# Tuning a helical minibinder against an HNH endonuclease

The starting design was a 67-residue minibinder that laid two helices against an HNH endonuclease from Caudoviricetes.

Target sequence: MFKNCCMCKTDLPVSSFKTNKRKKDGYQSQCIQCQKAYRKSHYEKNKQKYIDKAKVWNDKFLDWWKDFKSELSCTNCGEDHPAVLDFHHTDPLEKDSEVSYLVSTGNKAKILAEIEKCVVLCSNCHRTHHYNERLMRV

Starting binder sequence: DRRRRRARQAERVAANRVALAALILRSLARLGGDDDGSEVAALVPVVRARRRRFAARRRRYRALLRQ

The two are predicted to dock like this:
């Protein structure tokens, strides 16, 4: 028993078509090979579009993060260079995650939720704080 | 003395938490027009409440330091 494929226009055995109970003859209109070729072509055609969209999103995120950090300064000394500013959790029990990890995920709301638990210290003040904290424990 | 030094540091920490909360609330307001609306909506009242708590704490330490 044969059926004409609506794509390649070839008369093929019905075994070359997937079954479909919603169709009058019980078979898909395209043969299996044409469906496979279409799926492959569609994936390849759209792959670069998804790569480009992801890049645009990431560039926007990095701009947002750069702008947010530009408003920060060390609470102790006023240092404001973003490369040397750390987020120090004032209560370790409130810490859910490293801020740097959350930045890598790009989830702005989660980043801001974690930063809200912190104070901003430059690397020098942050290291000095930890050193002095250890001395007080003795 | 050591108590006054601790009070000055606690006041500074509270002031920083208030300032950072204000910055975060401004940033969340911009996100509310963008995408993660339910996550932002849940976070705003938490940040506001904590900012109020630290503002009150800062006022208490400032009053102690004036004595």
């Amino acid at each position: 028993m044969f059926k004409n494929c609506c794509m390649c226009k070839t008369d093929l055995p019905v075994s070359s078509f997937k079954t479909n109970k919603r169709k009058k003859d019980g078979y898909q209109s395209q043969c299996i090979q044409c469906q496979k070729a279409y799926r492959k072509s569609h994936y390849e055609k759209n792959k670069q579009k998804y790569i480009d969209k992801a890049k645009v999103w990431n560039d926007k995120f990095l701009d947002w993060w750069k702008d947010f950090k530009s408003e920060l300064s060390c609470t102790n000394c006023g240092e404001d260079h973003p490369a040397v500013l750390d987020f120090h959790h004032t209560d370790p029990l409130e810490k859910d995650s490293e801020v740097s990890y959350l930045v890598s995920t790009g989830n702005k709301a989660k980043i801001l939720a974690e930063i809200e638990k912190c104070v901003v210290l430059c690397s020098n003040c942050h290291r000095t704080h930890h050193y002095n904290e250890r001395l007080m424990r003795v | 003395d050591r108590r006054r030094r601790r009070a000055r540091q606690a006041e500074r920490v509270a002031a920083n938490r208030v300032a950072l909360a204000a910055l975060i609330l401004r940033s969340l307001a911009r996100l509310g027009g963008d995408d993660d609306g339910s996550e932002v909506a849940a976070l705003v009242p938490v940040v506001r409440a904590r900012r109020r708590r630290f503002a009150a704490r800062r006022r208490r330490y400032r009053a102690l330091l004036r004595q």

All structures and outcomes here were predicted by computer rather than measured, and real binding may differ.

The binder's first helix supplied most of the interface. Its L20, L23, I24 and L28 covered a hydrophobic patch formed by target F68, L112 and I115, while its S27 hydrogen-bonded to target W64 and its L31 rested against target K108. Polar contacts bordered this patch: binder N16 hydrogen-bonded to target T75, and binder R17 and R26 formed salt bridges with target E116 and E71, respectively. From the second helix, binder E39, L43, V47 and R50 lined up along target A109, A113 and E116.

## Trial 1: I24Q

The swap I24Q, in the binder's first helix, was predicted to be severely damaging. Isoleucine had nestled among target F68, L112, I115 and E116, and with glutamine the binder could no longer be placed reliably. Burying an amide costs it its hydrogen bonds to water, and this largely nonpolar site probably offered little in return.

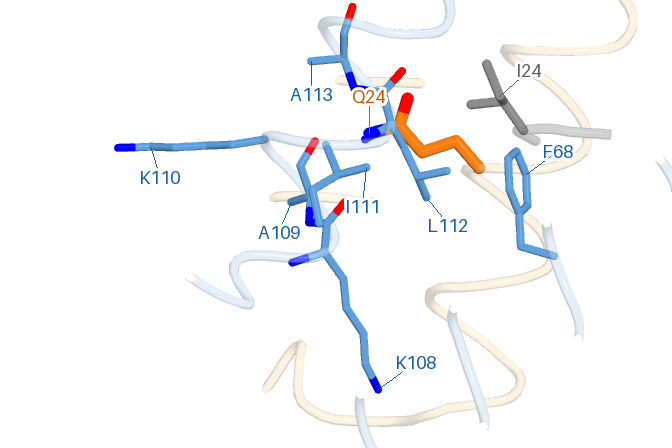
I24Q laid onto the earlier pose, with the old side chain gray, the new one orange and target residues, including F68 and L112, blue. Each close-up shows one of several predicted models, with close polar atoms joined by dashes; the description keeps to bonds found in a majority of the models.

## Trial 2: R2Y

Near the binder's N terminus, R2Y was predicted to be tolerated, with no clear gain or loss. Neither arginine nor tyrosine kept up any contact with the target, so the starting design remained the running best.

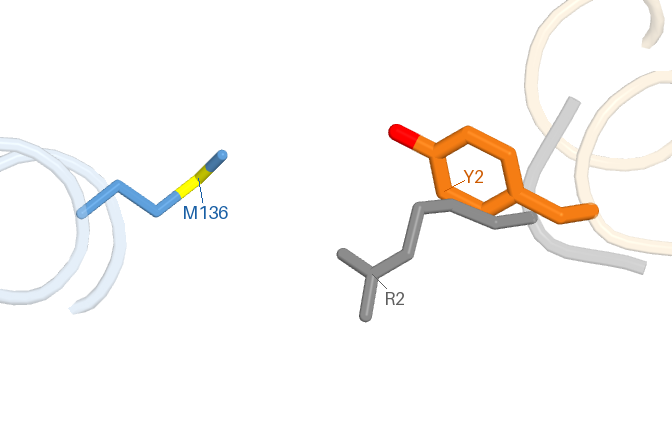
R2Y, shown with target M136.

## Trial 3: R2L

At the same position, R2L was predicted to be neutral. Leucine also stayed out of the interface. Elsewhere, binder N16 lost its hydrogen bond to the backbone of target V120, which suggested that this bond was dispensable.

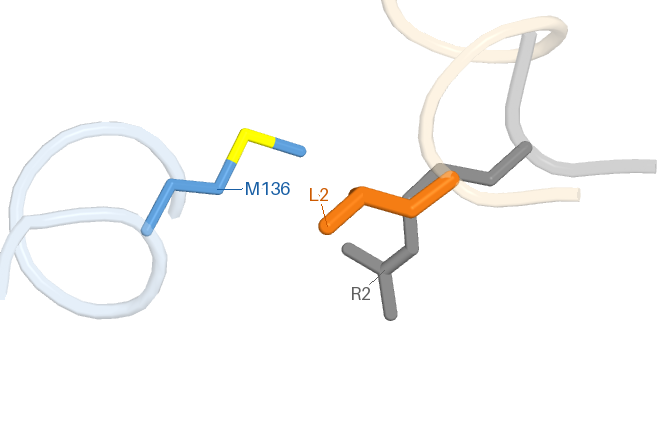
R2L, with target M136 drawn.

## Trial 4: R50E

The charge reversal R50E, in the second helix, was predicted to be highly damaging. Arginine had lain against target E116 and formed a salt bridge with it. The variant adopted a different pose, in which the glutamate hydrogen-bonded to target Y43 and paired with target K47, close to the like charge of target E44. Repulsion from target E116 plausibly disfavored the original arrangement.

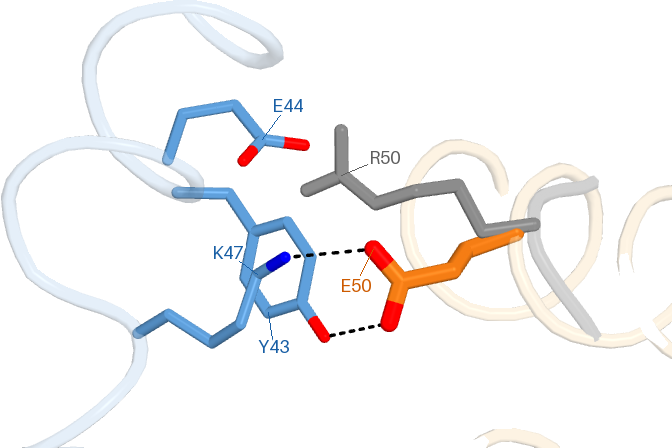
R50E with the old binder laid onto the new pose, beside target Y43, E44 and K47.

## Trial 5: R50Q

Removing the charge with R50Q was predicted to be tolerated, and the running best did not change. Glutamine still touched target E116, although it could not form a salt bridge. Taken with R50E, this implied that avoiding a negative charge here mattered more than keeping arginine's ion pair.

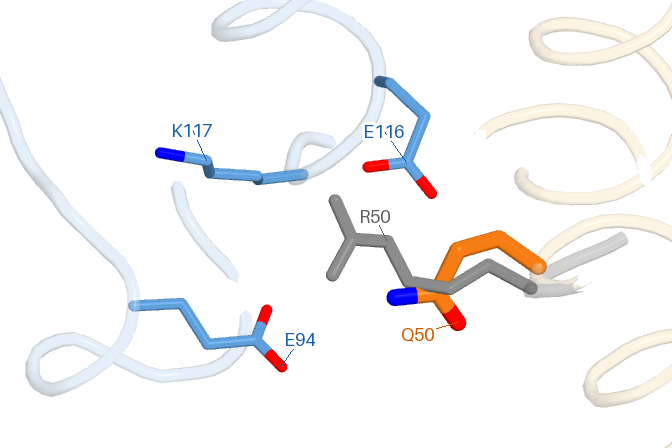
R50Q, shown with target E94, E116 and K117.

## Trial 6: L31Y

The prediction for L31Y, in the first helix, was that it would be very damaging. Leucine had leaned on target K108, whereas tyrosine lay against target W64 instead. The larger, rigid ring may have fitted poorly where leucine sat, and its new aromatic contact evidently did not compensate.

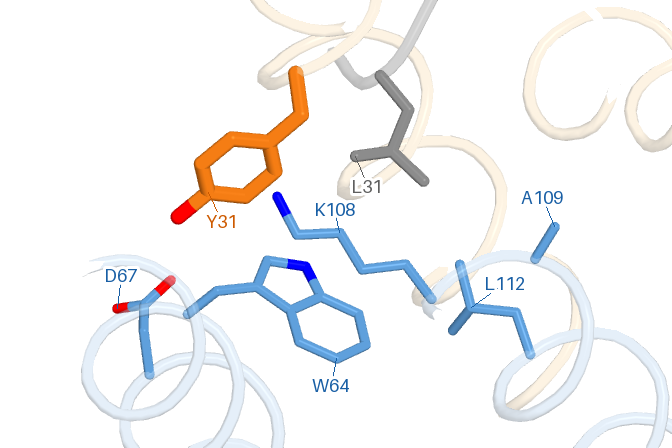
L31Y among target W64, D67, K108, A109 and L112.

## Trial 7: R17I

Also in the first helix, R17I was predicted to be severely damaging. Arginine had hydrogen-bonded to target T90 and the backbone of target E116, paired with that glutamate's charge, and stretched along target K117 and V119. The variant had no dependable binding arrangement. A short, branched hydrocarbon presumably could not replace this combination of reach and polar bonding.

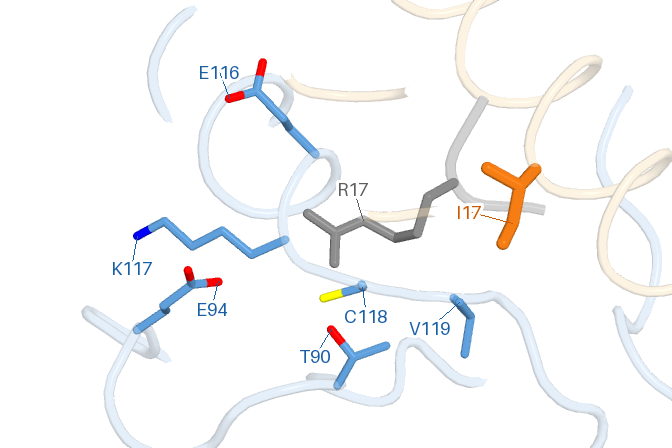
R17I, with target residues including T90, E116, K117 and V119.

## Trial 8: R26E

Reversing a first-helix charge with R26E was predicted to be tolerated, leaving the design about level with the running best. The salt bridge to target E71 disappeared, glutamate found no lasting partner, and binder L23 lost touch with target F68. The bridge apparently contributed little, as is common for ion pairs exposed to water.

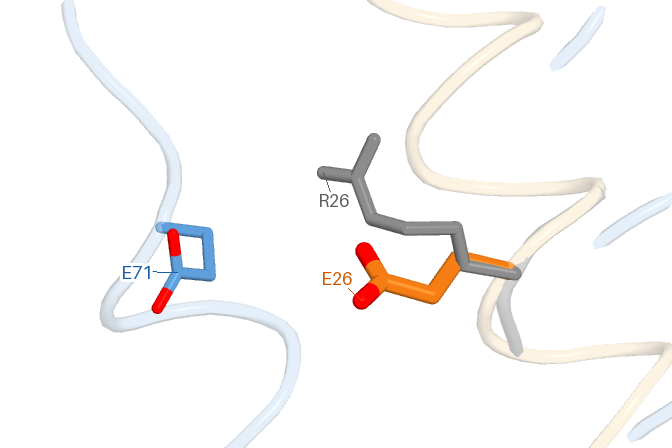
R26E, shown with target E71.

## Trial 9: L43V

Shortening a second-helix side chain with L43V was predicted to be highly damaging. Leucine had rested on target A113, and with valine no trustworthy pose emerged. Valine has less reach and favors helices less than leucine does. Either property could have mattered, but the small contact alone did not explain so large an effect.

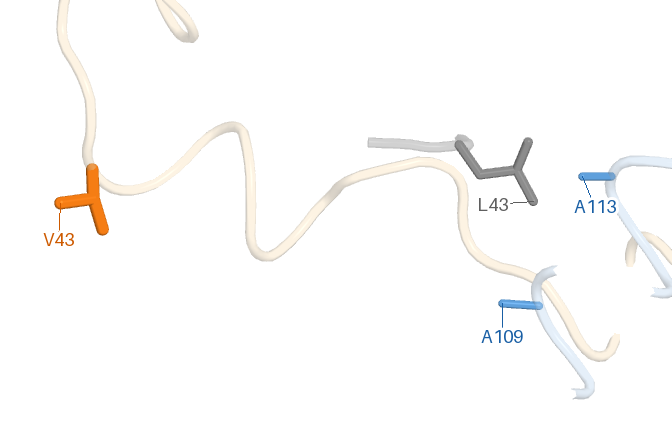
L43V laid onto the earlier pose, with target A109 and A113.

## Trial 10: R26Q

The swap R26Q was predicted to make little difference. Glutamine only grazed target E71, and binder L23 again parted from target F68. This supported the inference that the salt bridge was optional. The starting design was still the running best.

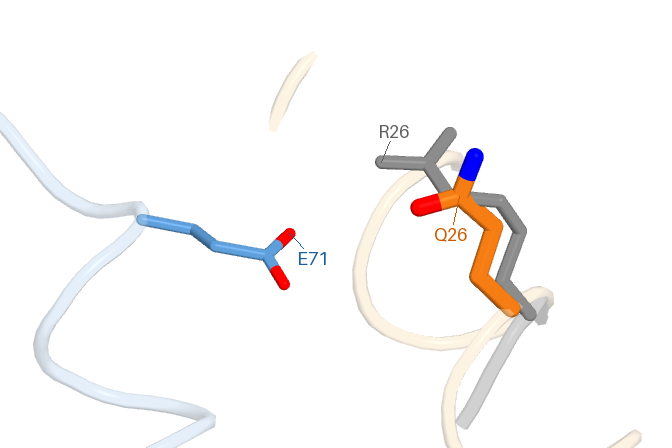
R26Q, with target E71 drawn.

## Trial 11: S27Y

Enlarging a first-helix residue with S27Y was predicted to be advantageous. Serine had hydrogen-bonded to target W64 and touched target L112. Tyrosine settled against target W64, F68 and L112, and formed hydrogen bonds to target E71 and the backbone of target D67. Binder L31 also gained contact with target A109.

The ring probably covered hydrophobic surface that serine had left open, while its hydroxyl could reach polar partners at the rim. S27Y was carried forward in the new running best.

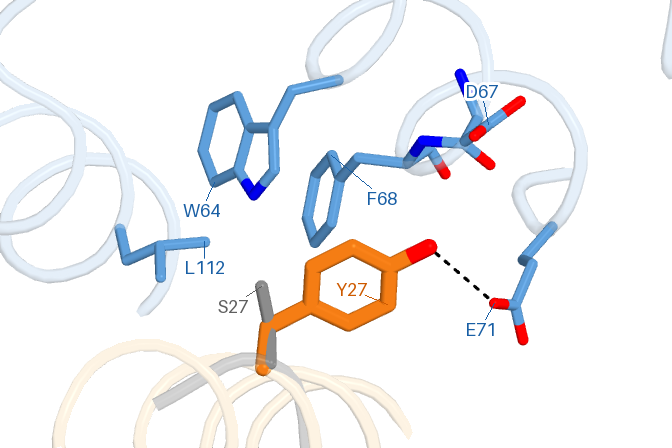
S27Y among target W64, D67, F68, E71 and L112.

## Trial 12: R26Y

Made next to the new tyrosine, R26Y was predicted to be severely damaging. Arginine had paired with target E71, and the variant could not be positioned with confidence. Loss of the bridge was an unlikely explanation by itself, since glutamate and glutamine had been tolerated, albeit before S27Y. A bulky ring beside binder Y27 may have disturbed the fit, but the contacts did not establish a cause.

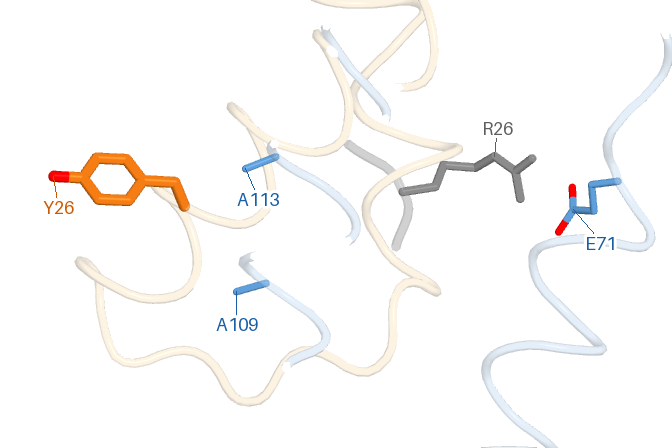
R26Y laid onto the earlier pose, with target E71, A109 and A113.

## Trial 13: Y27M

Relative to the running best, Y27M was predicted to be damaging. Methionine kept the nonpolar contacts with target W64, F68 and L112 but lacked the hydrogen bonds to target D67 and E71, and binder L31 drew away from target A109. Hydrophobic coverage thus seemed only part of tyrosine's value, with its hydroxyl or its flat, rigid shape supplying the rest.

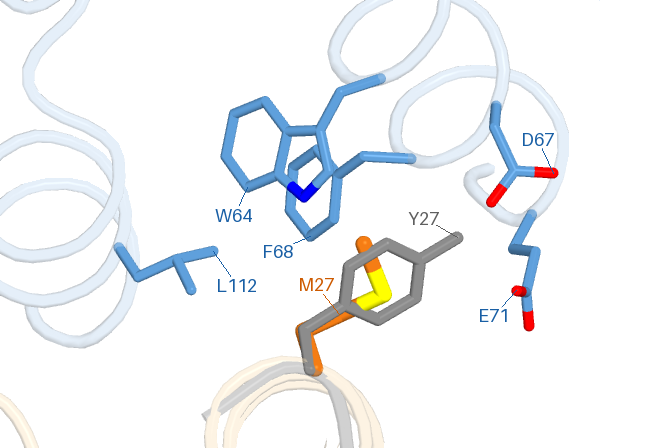
Y27M, shown with target W64, D67, F68, E71 and L112.

## Trial 14: L31K

Introducing a charge with L31K was predicted to be damaging. Leucine had touched target K108 and A109, whereas lysine made no persistent contact. Binder Y27 lost target L112 and gained contacts with target D67, which also formed a salt bridge with binder R30. Binder N16 lost its hydrogen bond to target T75. Loss of a nonpolar anchor, perhaps combined with repulsion from target K108, may have let the helix shift.

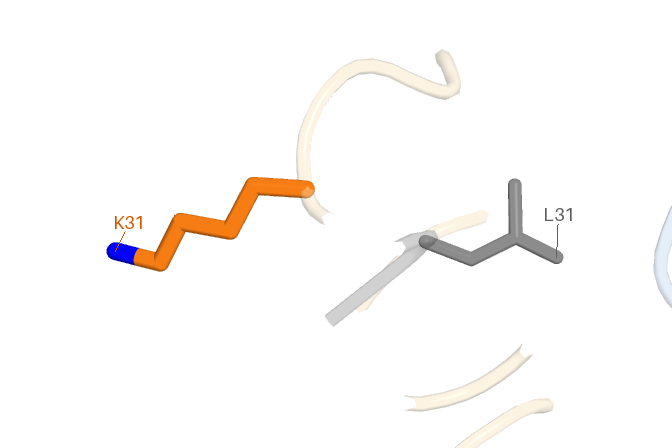
L31K with the old binder laid onto the new pose and no target residue near enough to draw.

## Trial 15: L43W

In the second helix, a damaging effect was predicted for L43W. In the running best, leucine spanned target A109 and A113, but tryptophan met only the latter. Alanines present a shallow surface that lets helices approach closely, and leucine seemed to suit that spacing better than either the bulky indole or the shorter valine.

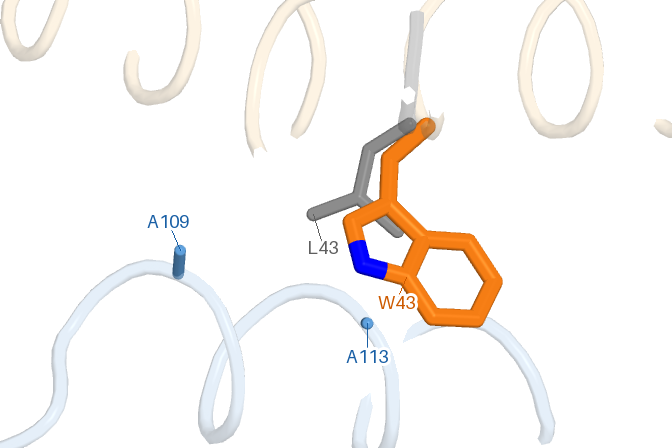
L43W beside target A109 and A113.

## Trial 16: R50K

The charge-preserving swap R50K was predicted to be advantageous. Lysine gave up arginine's close packing against target E116 but kept the salt bridge and added a hydrogen bond to that residue's backbone. On the first helix, binder Q9 and N16 gained hydrogen bonds to the backbones of target N76 and S73, respectively, and binder V13 met target T75. Meanwhile, binder R17 lost its polar bonds to target T90 and E116.

The benefit may therefore have come from the binder settling against the target loop from S73 to N76 as much as from lysine itself. R50K was carried forward.

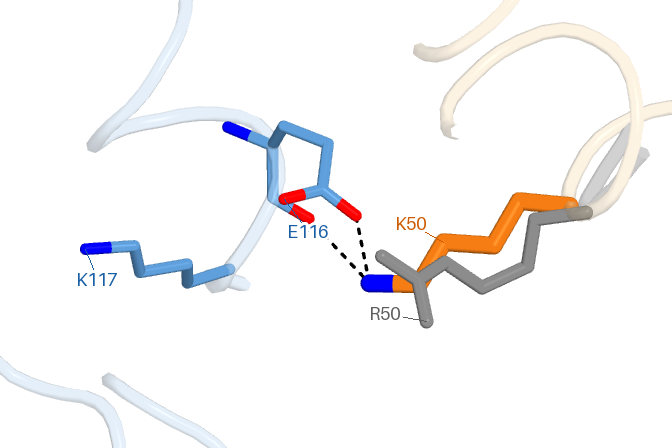
R50K with the old binder laid onto the new pose, beside target E116 and K117.

## The final design

The best design overall carried S27Y/R50K. It was predicted to improve on the starting design, and its interface was modelled with confidence.

Final binder sequence: DRRRRRARQAERVAANRVALAALILRYLARLGGDDDGSEVAALVPVVRAKRRRFAARRRRYRALLRQ

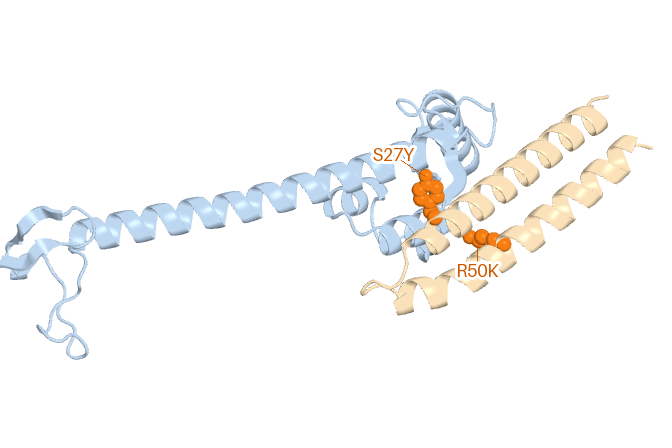
The whole final complex, with the target pale blue, the binder pale orange and the side chains changed by S27Y/R50K as orange spheres.

## What this target wants from a binder

The predictions favored a hydrophobic helical face over target W64, F68, L112 and I115. Binder position 24 was far better served by isoleucine than by polar glutamine. At position 27, tyrosine outperformed serine and methionine. Its nonpolar contacts persisted in the final design, although its hydrogen bonding moved to the backbone of target F68. Leucine was preferred at binder positions 31 and 43, facing the target helix from K108 to A113.

Around this core, the predictions favored long, basic side chains near target E116: lysine at binder position 50 and arginine rather than isoleucine at 17. In the final design, binder R17 retained only its contact with target V119, so its original polar bonds may not have been essential. Binder Q9, V13 and N16 engaged the target loop around T75, though no swap tested them.

Binder position 2 accepted both replacements tried, and position 26 accepted glutamate or glutamine in the starting design. The choices to avoid, according to the predictions, were a polar residue at 24, a negative charge at 50, a short hydrophobic residue at 17, lysine at 31, valine at 43, and aromatic bulk at 26, 31 or 43.